# Designing a minibinder against Doc toxin

How can a small helical protein cover greasy side chains while also satisfying the charges and backbone groups around them? That is the problem posed by this site on the Death on curing protein (Doc toxin) from Cyanophyceae, where hydrophobic strand residues lie among acidic, basic and polar neighbours.

Target sequence, possibly a single domain: MSQVSWLESALSDIQRHIETLQKSAPDAVDEFAEVIIHAGNSLETFPKRYPVVRQNSVIRKMPVPFGKYGYCLYYVVSDDDVLILQVMHGRESSPY

Starting minibinder, 85 residues: MRTPEEREERRFDILERYARRFLRAIEIVIAASGGDPEFRRRGIAIGEPYLERLIRRLREGGGEISEEELEEIFQEFLRELLRAR

This is the structural model for those sequences.
Amino acid sequence: MSQVSWLESALSDIQRHIETLQKSAPDAVDEFAEVIIHAGNSLETFPKRYPVVRQNSVIRKMPVPFGKYGYCLYYVVSDDDVLILQVMHGRESSPY
Amino acid sequence: MRTPEEREERRFDILERYARRFLRAIEIVIAASGGDPEFRRRGIAIGEPYLERLIRRLREGGGEISEEELEEIFQEFLRELLRAR
């Protein structure tokens, strides 16, 4: 089993997305929080199952279906340790 | 100057380069320290504030950070990592 940690910026991303959802789709907030946290913590097993964002990158991208555009978790793996760096909405996603 | 998409691409490019150095530094120091999994976890924890500082600076600077400041963040991390050996 890998140990999953969340960078403070990733937690801040989640809070920012919650604040956005509270204004536009308040009924979705509780489910969003549960889905995102569960998705990230699922990286305890087989954390390298999602591809790196490009050749020679150490950053991996996990798509998380939710709503129309979904979200992406960006993370790195060092042996049995996983560090989640950012949580981005599909409309703000990087070019990777 | 840059579009939101271009700023996001630059932020990811810089973060990717730093994350690669960050993980490589941890691997090198851990190898010199016998490969202890607990030290690996400690090394990652030591690096978290420096990663957070880089991410914050990139977001505040519209995807820009000087190579000098980027190297300074990495060197401060490396000093703390070596001290924790």

Every structure and outcome here is computed, and none comes from a binding measurement. Each variant is made from, and compared with, the best design so far, called the parent.

## R11F and R59K

What do R11F and R59K do together? They are predicted to diminish binding. In the parent, binder R11 has no steady contact, while R59 on helix 2 forms a salt bridge with target D13 and a hydrogen bond with target Q86, despite the like charge of target R16 nearby. Lysine may serve both partners less well, but the variant cannot be placed reliably and neither substitution is isolated.

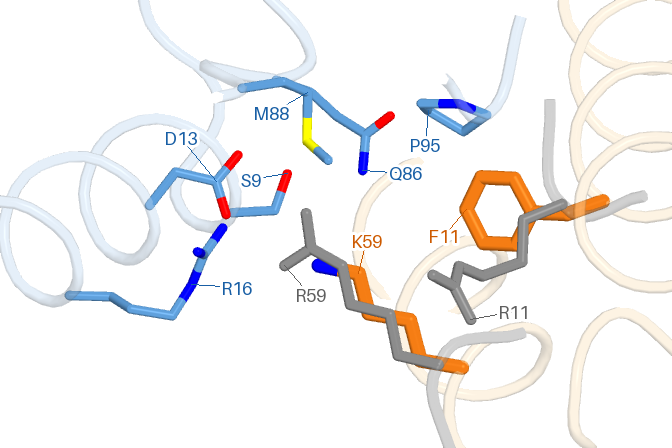
R59K and R11F near target D13, R16, Q86 and P95, with old side chains gray, new ones orange and target residues blue. The close-ups each come from a single predicted structure, whose polar contacts are dashed; the text counts only contacts that most of the models share.

## D13L

How does the binder fare with D13L? Predicted binding stays about the same, and the parent is kept. A salt bridge from helix 1 to target R54 gives way to leucine resting against that arginine. Nonpolar contact may make up for the lost charge pair.

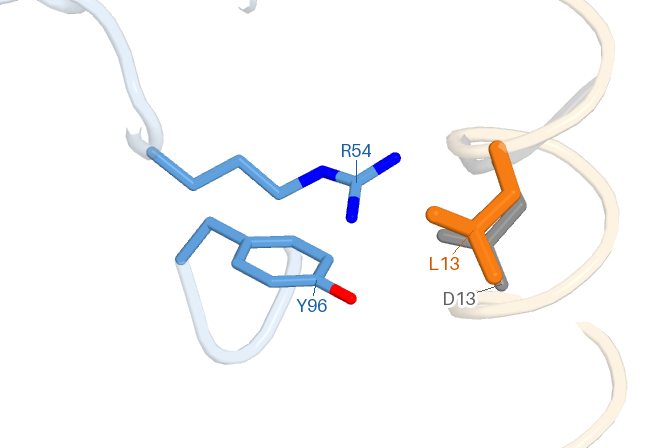
Binder D13L beside target R54 and Y96.

## I55S and R59Y

What follows from I55S with R59Y? The pair is predicted to diminish binding greatly. Binder I55 lies against target S9 in the parent, a turn away from binder R59. Losing both hydrophobic bulk and the charge that pairs with target D13 may loosen this end of helix 2, though the variant's position is uncertain.

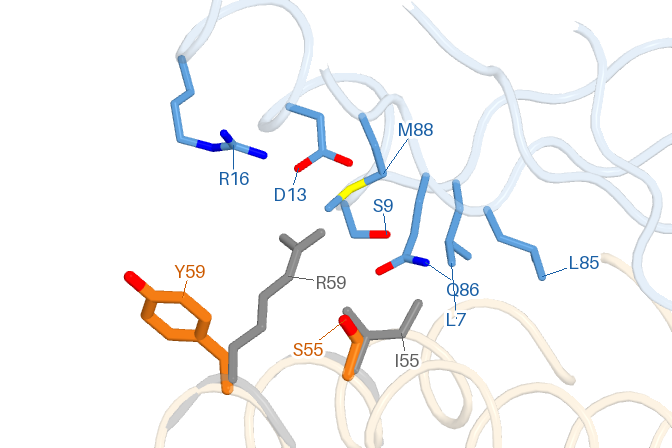
R59Y and I55S overlaid on the parent's pose, near target S9, D13, L85 and Q86.

## R41N

What happens with R41N alone? A large loss of binding is predicted. Binder R41 leans on target Q3 and forms a salt bridge with target D81. No dependable complex emerges for the variant, but short, neutral asparagine presumably lacks the reach and charge this acidic spot favors.

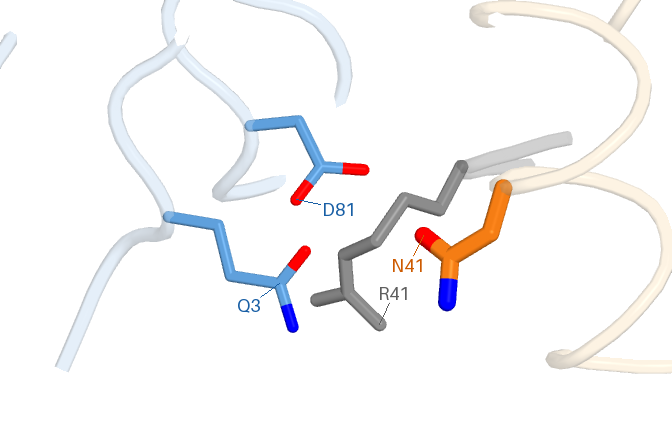
R41N with target Q3 and D81.

## E9V and F12Y

Do E9V and F12Y change the picture? Together they are expected to diminish binding. In the parent, binder E9 touches target P95, and binder F12 nestles against target Y74 and Y96. An added hydroxyl may be awkward to bury, and valine suits helices less well, but without a trustworthy structure the cause remains open.

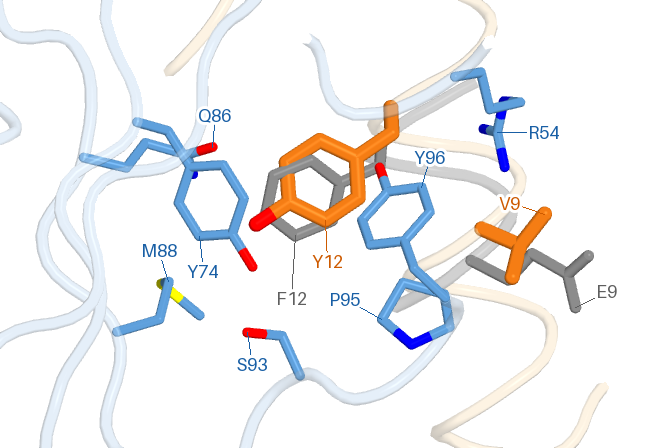
F12Y and E9V among target R54, Y74, P95 and Y96.

## E16R and E27Q

What comes of replacing two acids through E16R and E27Q? Modelled binding diminishes sharply. Binder E16 and E27 originally hydrogen-bond to target S57 and S78, respectively, and the new contacts are unresolved. Arginine may be too bulky or too positive for the loop carrying target R54 and S57, although E27Q could contribute.

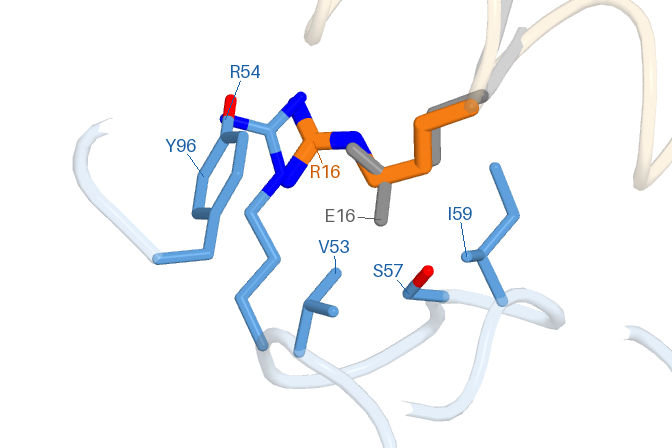
E16R superimposed on the parent's pose, near target R54, S57 and I59.

## E16D and E48A

What is the effect of shortening two side chains with E16D and E48A? This variant is predicted to boost binding and becomes the parent. Binder D16 still sits against target S57 and I59, but trades the hydrogen bond to S57 for bonds to the backbone of target V58 and I59. Backbone NH groups are good partners for a carboxylate, and the shorter acid may fit them better.

Binder A48 only grazes target L7, where glutamate lay against L7 and L83. Binder E52 shifts from target S9 to target L7 and the E8 backbone, and binder L23 loses contact with target V76. Either substitution could account for the gain.

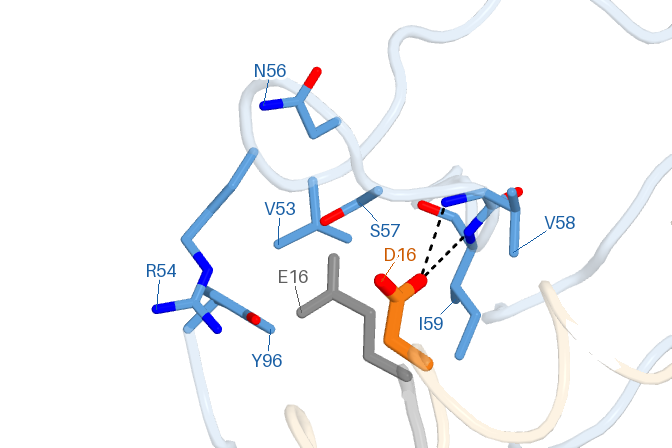
E16D beside target S57, V58 and I59.

## E52R

How does the charge reversal E52R play out? It is predicted to diminish binding severely. Arginine still lies against target L7 and E8, but the hydrogen bond to the target E8 backbone disappears. This suggests that the site needs an acceptor, a role glutamate can fill and the arginine side chain cannot.

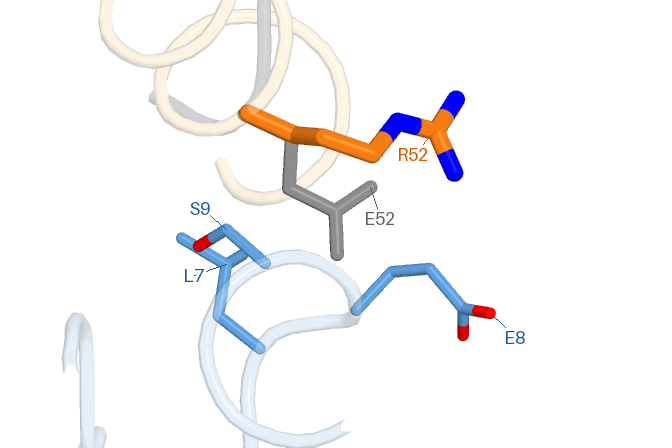
E52R against target L7, E8 and S9.

## E8A and D16K

Where do the binder substitutions E8A and D16K lead? Computed binding falls steeply, with no reliable placement on the target. Binder E8 only brushes target S93 and S94 in the parent, whereas binder D16 bonds to the target backbone. Lysine cannot accept such bonds, making it the likelier cause, though this pair alone cannot establish that.

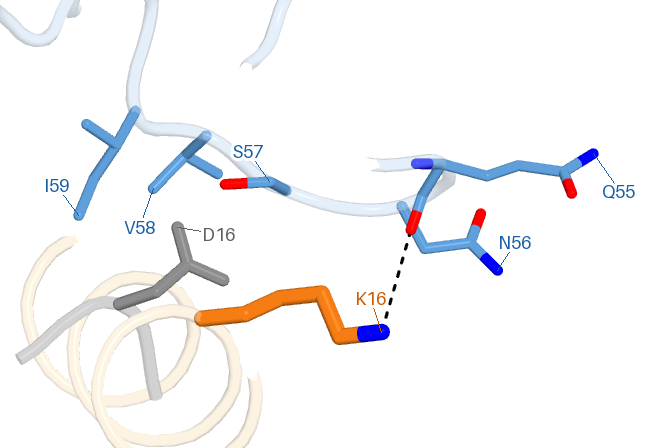
D16K near target N56, S57, V58 and I59.

## E9I and A19P

What about E9I combined with A19P? These are predicted to diminish binding by a wide margin. In this parent, binder E9 pairs with the charge of target R54, and binder A19 lightly touches target V58, I59 and V76. Isoleucine cannot keep the salt bridge and proline may distort helix 1, but the modelled arrangement is too uncertain to confirm either explanation.

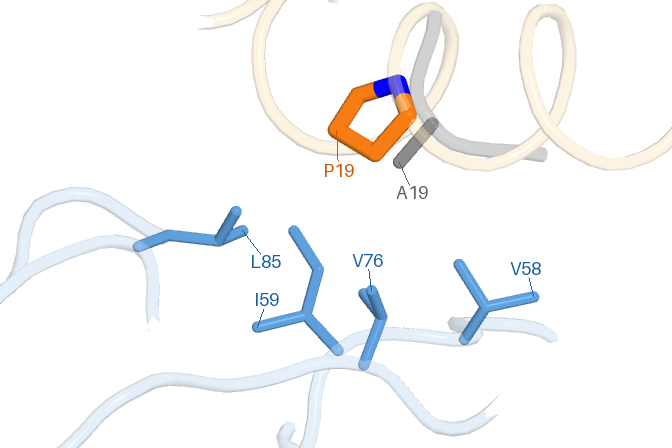
A19P facing target V58, I59, V76 and L85.

## R20N

Does R20N make a difference? It leaves predicted binding essentially unchanged and is not carried forward. Asparagine keeps contact with target V58 but loses arginine's hydrogen bond to the target N56 backbone, while binder L23 slips off V58. Those lost contacts appear dispensable in this setting.

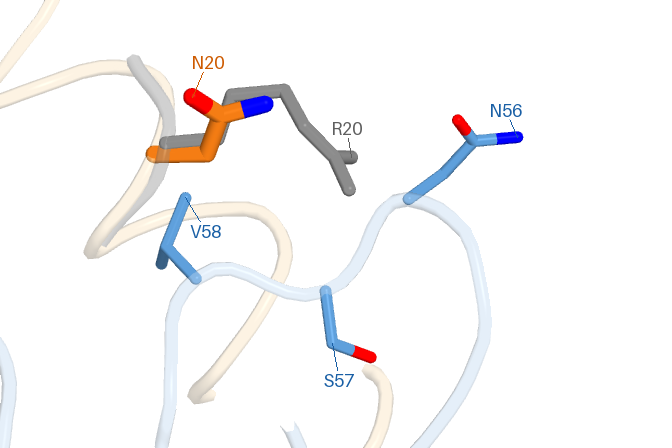
R20N alongside target N56, S57 and V58.

## D16Q and A19Y

How do D16Q and A19Y affect the design? Binding is expected to diminish greatly, and the binder finds no convincing position. Glutamine lengthens and neutralizes the side chain that bonds to the backbone of target V58 and I59. Tyrosine may crowd those same residues, which alanine only skims, so either change could be responsible.

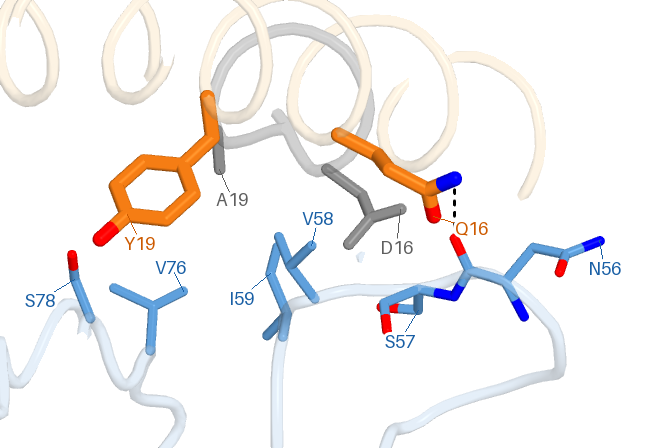
D16Q and A19Y near target S57, V58, I59 and V76.

## E9Q

What does removing a charge through E9Q do? Predicted binding holds roughly level, so the parent stays. The salt bridge to target R54 goes, but glutamine settles against target P95 and Y96 and hydrogen-bonds to Y96. One set of contacts seems to compensate for the other.

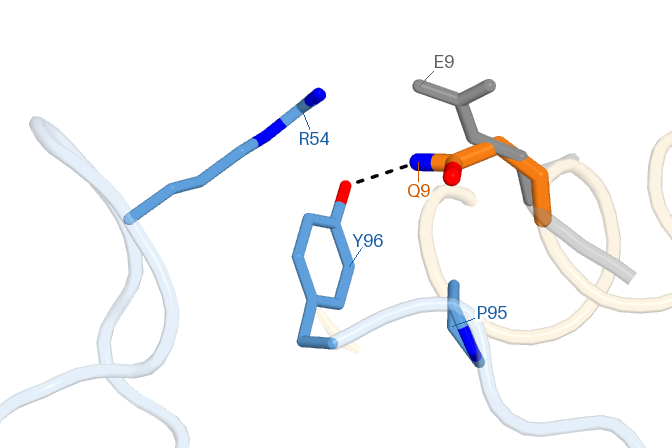
E9Q with target R54, P95 and Y96.

## E8R and I55V

How does a binder carrying E8R and I55V compare? The combination is predicted to diminish binding. Binder position 8 remains marginal, grazing target E92 and S93 instead of S93 and S94. Binder V55 keeps isoleucine's contact with target S9 but no longer reaches target L85. That lost hydrophobic contact is a plausible, unproven cause.

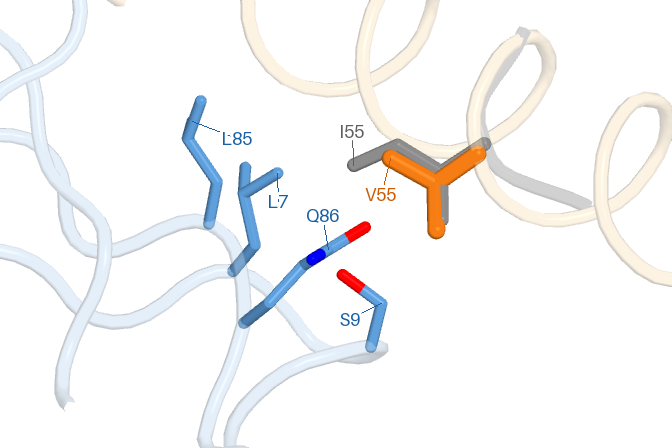
I55V near target L7, S9, L85 and Q86.

## E8A

What does the binder substitution E8A do by itself? It is predicted to boost binding, and this variant becomes the parent. Alanine rests against target S93, which glutamate hardly touched. Binder E9 gains a hydrogen bond to target Y96 and binder I44 reaches target L83, although binder L23 leaves target V58.

A small, neutral side chain may sit more comfortably by this loop, which carries target E92. The result also points to D16K as the damaging half of the earlier pair.

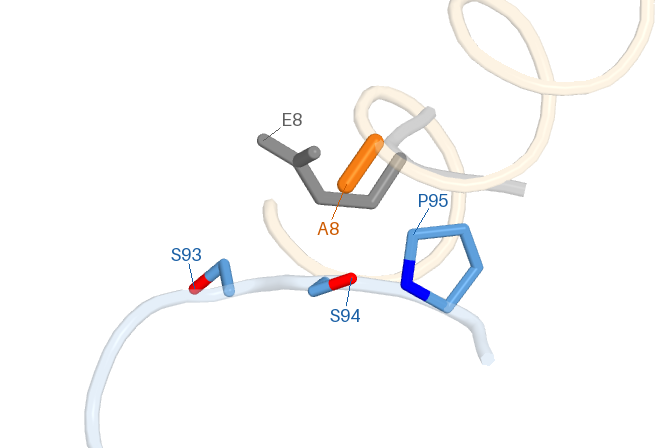
Binder E8A beside target S93, S94 and P95.

## A8M and F12M

What results from introducing methionines with A8M and F12M? Modelled binding diminishes. Binder M8 exchanges target S93 for M88, E92 and S94. Binder M12 retains target I59 and Y74 but loses phenylalanine's contacts with target V53, P95 and Y96. Elsewhere, binder L23 regains target V58 and binder L51 loses target L7. A flexible chain may fill the ring's space poorly, though the two effects are not separated.

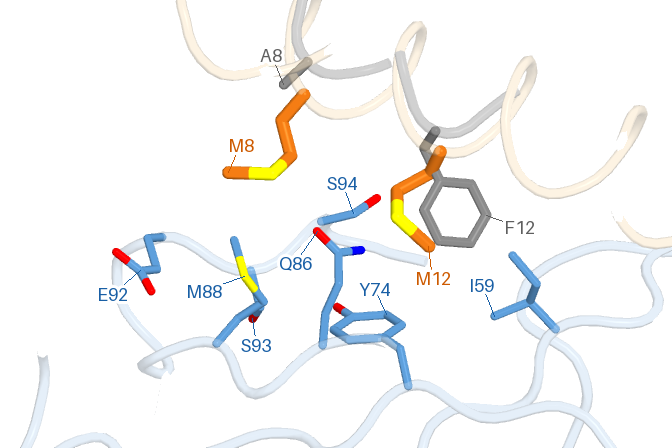
F12M and A8M among target I59, Y74, M88, E92 and S94.

## M1D and R20A

Which way do M1D and R20A move the design? They are predicted to diminish binding. Binder position 1 has no steady contact before or after. Binder A20 still touches target V58 but loses both the packing and the backbone bond at target N56. The binder's E9 bond to target Y96 and L51 contact with target L7 also go, while its R40 gains a bond to target S78.

Since R20N gave up the N56 bond without a clear penalty, that loss alone does not explain the result.

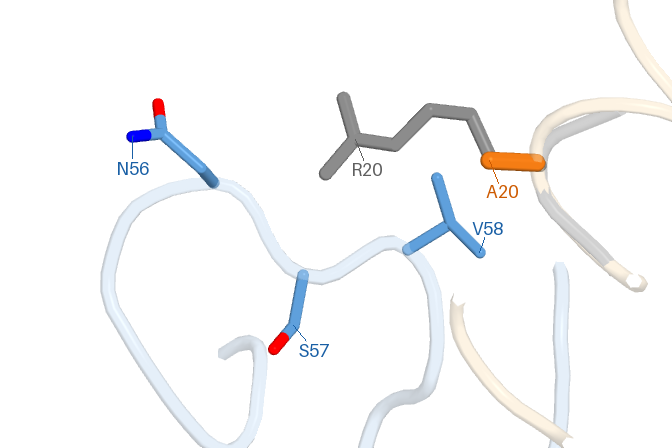
R20A next to target N56, S57 and V58.

## A8M and I28E

What happens when A8M is paired with I28E? A boost in binding is predicted, and both substitutions are kept. Binder position 8 moves its contact from target S93 to S94, while position 28 has no steady contact in either form. Binder L23 and R40 gain packing against target V58 and S78, respectively, and binder L51 loses target L7.

The contacts do not reveal which substitution helps. Methionine at position 8 is at least compatible with a gain, which casts suspicion on F12M in the earlier pairing.

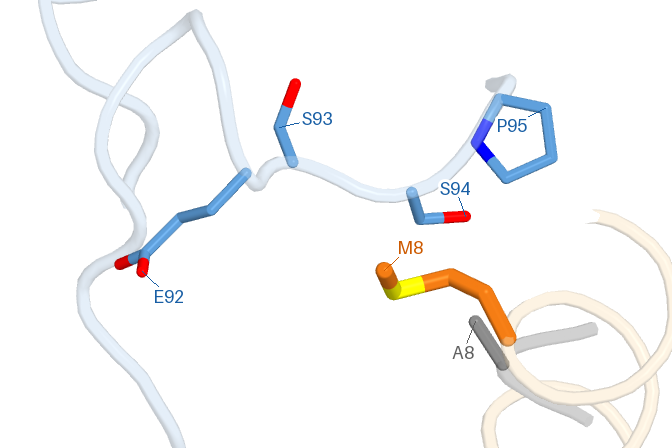
A8M beside target E92, S93, S94 and P95.

## The resulting design

The best design overall carries E8M, E16D, I28E and E48A, and is predicted to bind far better than the starting design.

Its sequence: MRTPEERMERRFDILDRYARRFLRAIEEVIAASGGDPEFRRRGIAIGAPYLERLIRRLREGGGEISEEELEEIFQEFLRELLRAR

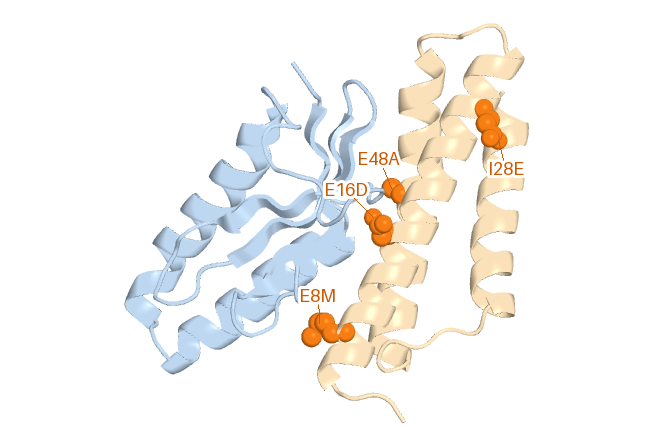
The whole final complex, with the target pale blue, the binder pale orange and side chains that differ from the start as orange spheres.

## What this target wants from a binder

On binder helix 1, the predictions favor a short acid at position 16, bonding to target S57 and the backbone of V58 and I59. Beside it, they favor phenylalanine at 12 against target V53, I59 and Y74, with binder L15 and L23 adding hydrophobic cover. Alanine or methionine suits position 8. Positions 9, 13 and 20 are more forgiving, tolerating glutamine, leucine and asparagine, respectively.

On binder helix 2, the clearest predicted preferences are arginine at 41 for target D81 and glutamate at 52 for the target E8 backbone, each supported by a single substitution. Paired substitutions suggest keeping isoleucine at 55 for target L85 and arginine at 59 for target D13 and Q86. Binder R40 and I44 also line the interface, but their alternatives are untested.

The predictions argue against a short, neutral residue at binder position 41 or a positive one at 52. With less certainty, because the changes came in pairs, they also disfavor long basic or neutral side chains at 16, proline or a bulky ring at 19, and tyrosine or methionine at 12.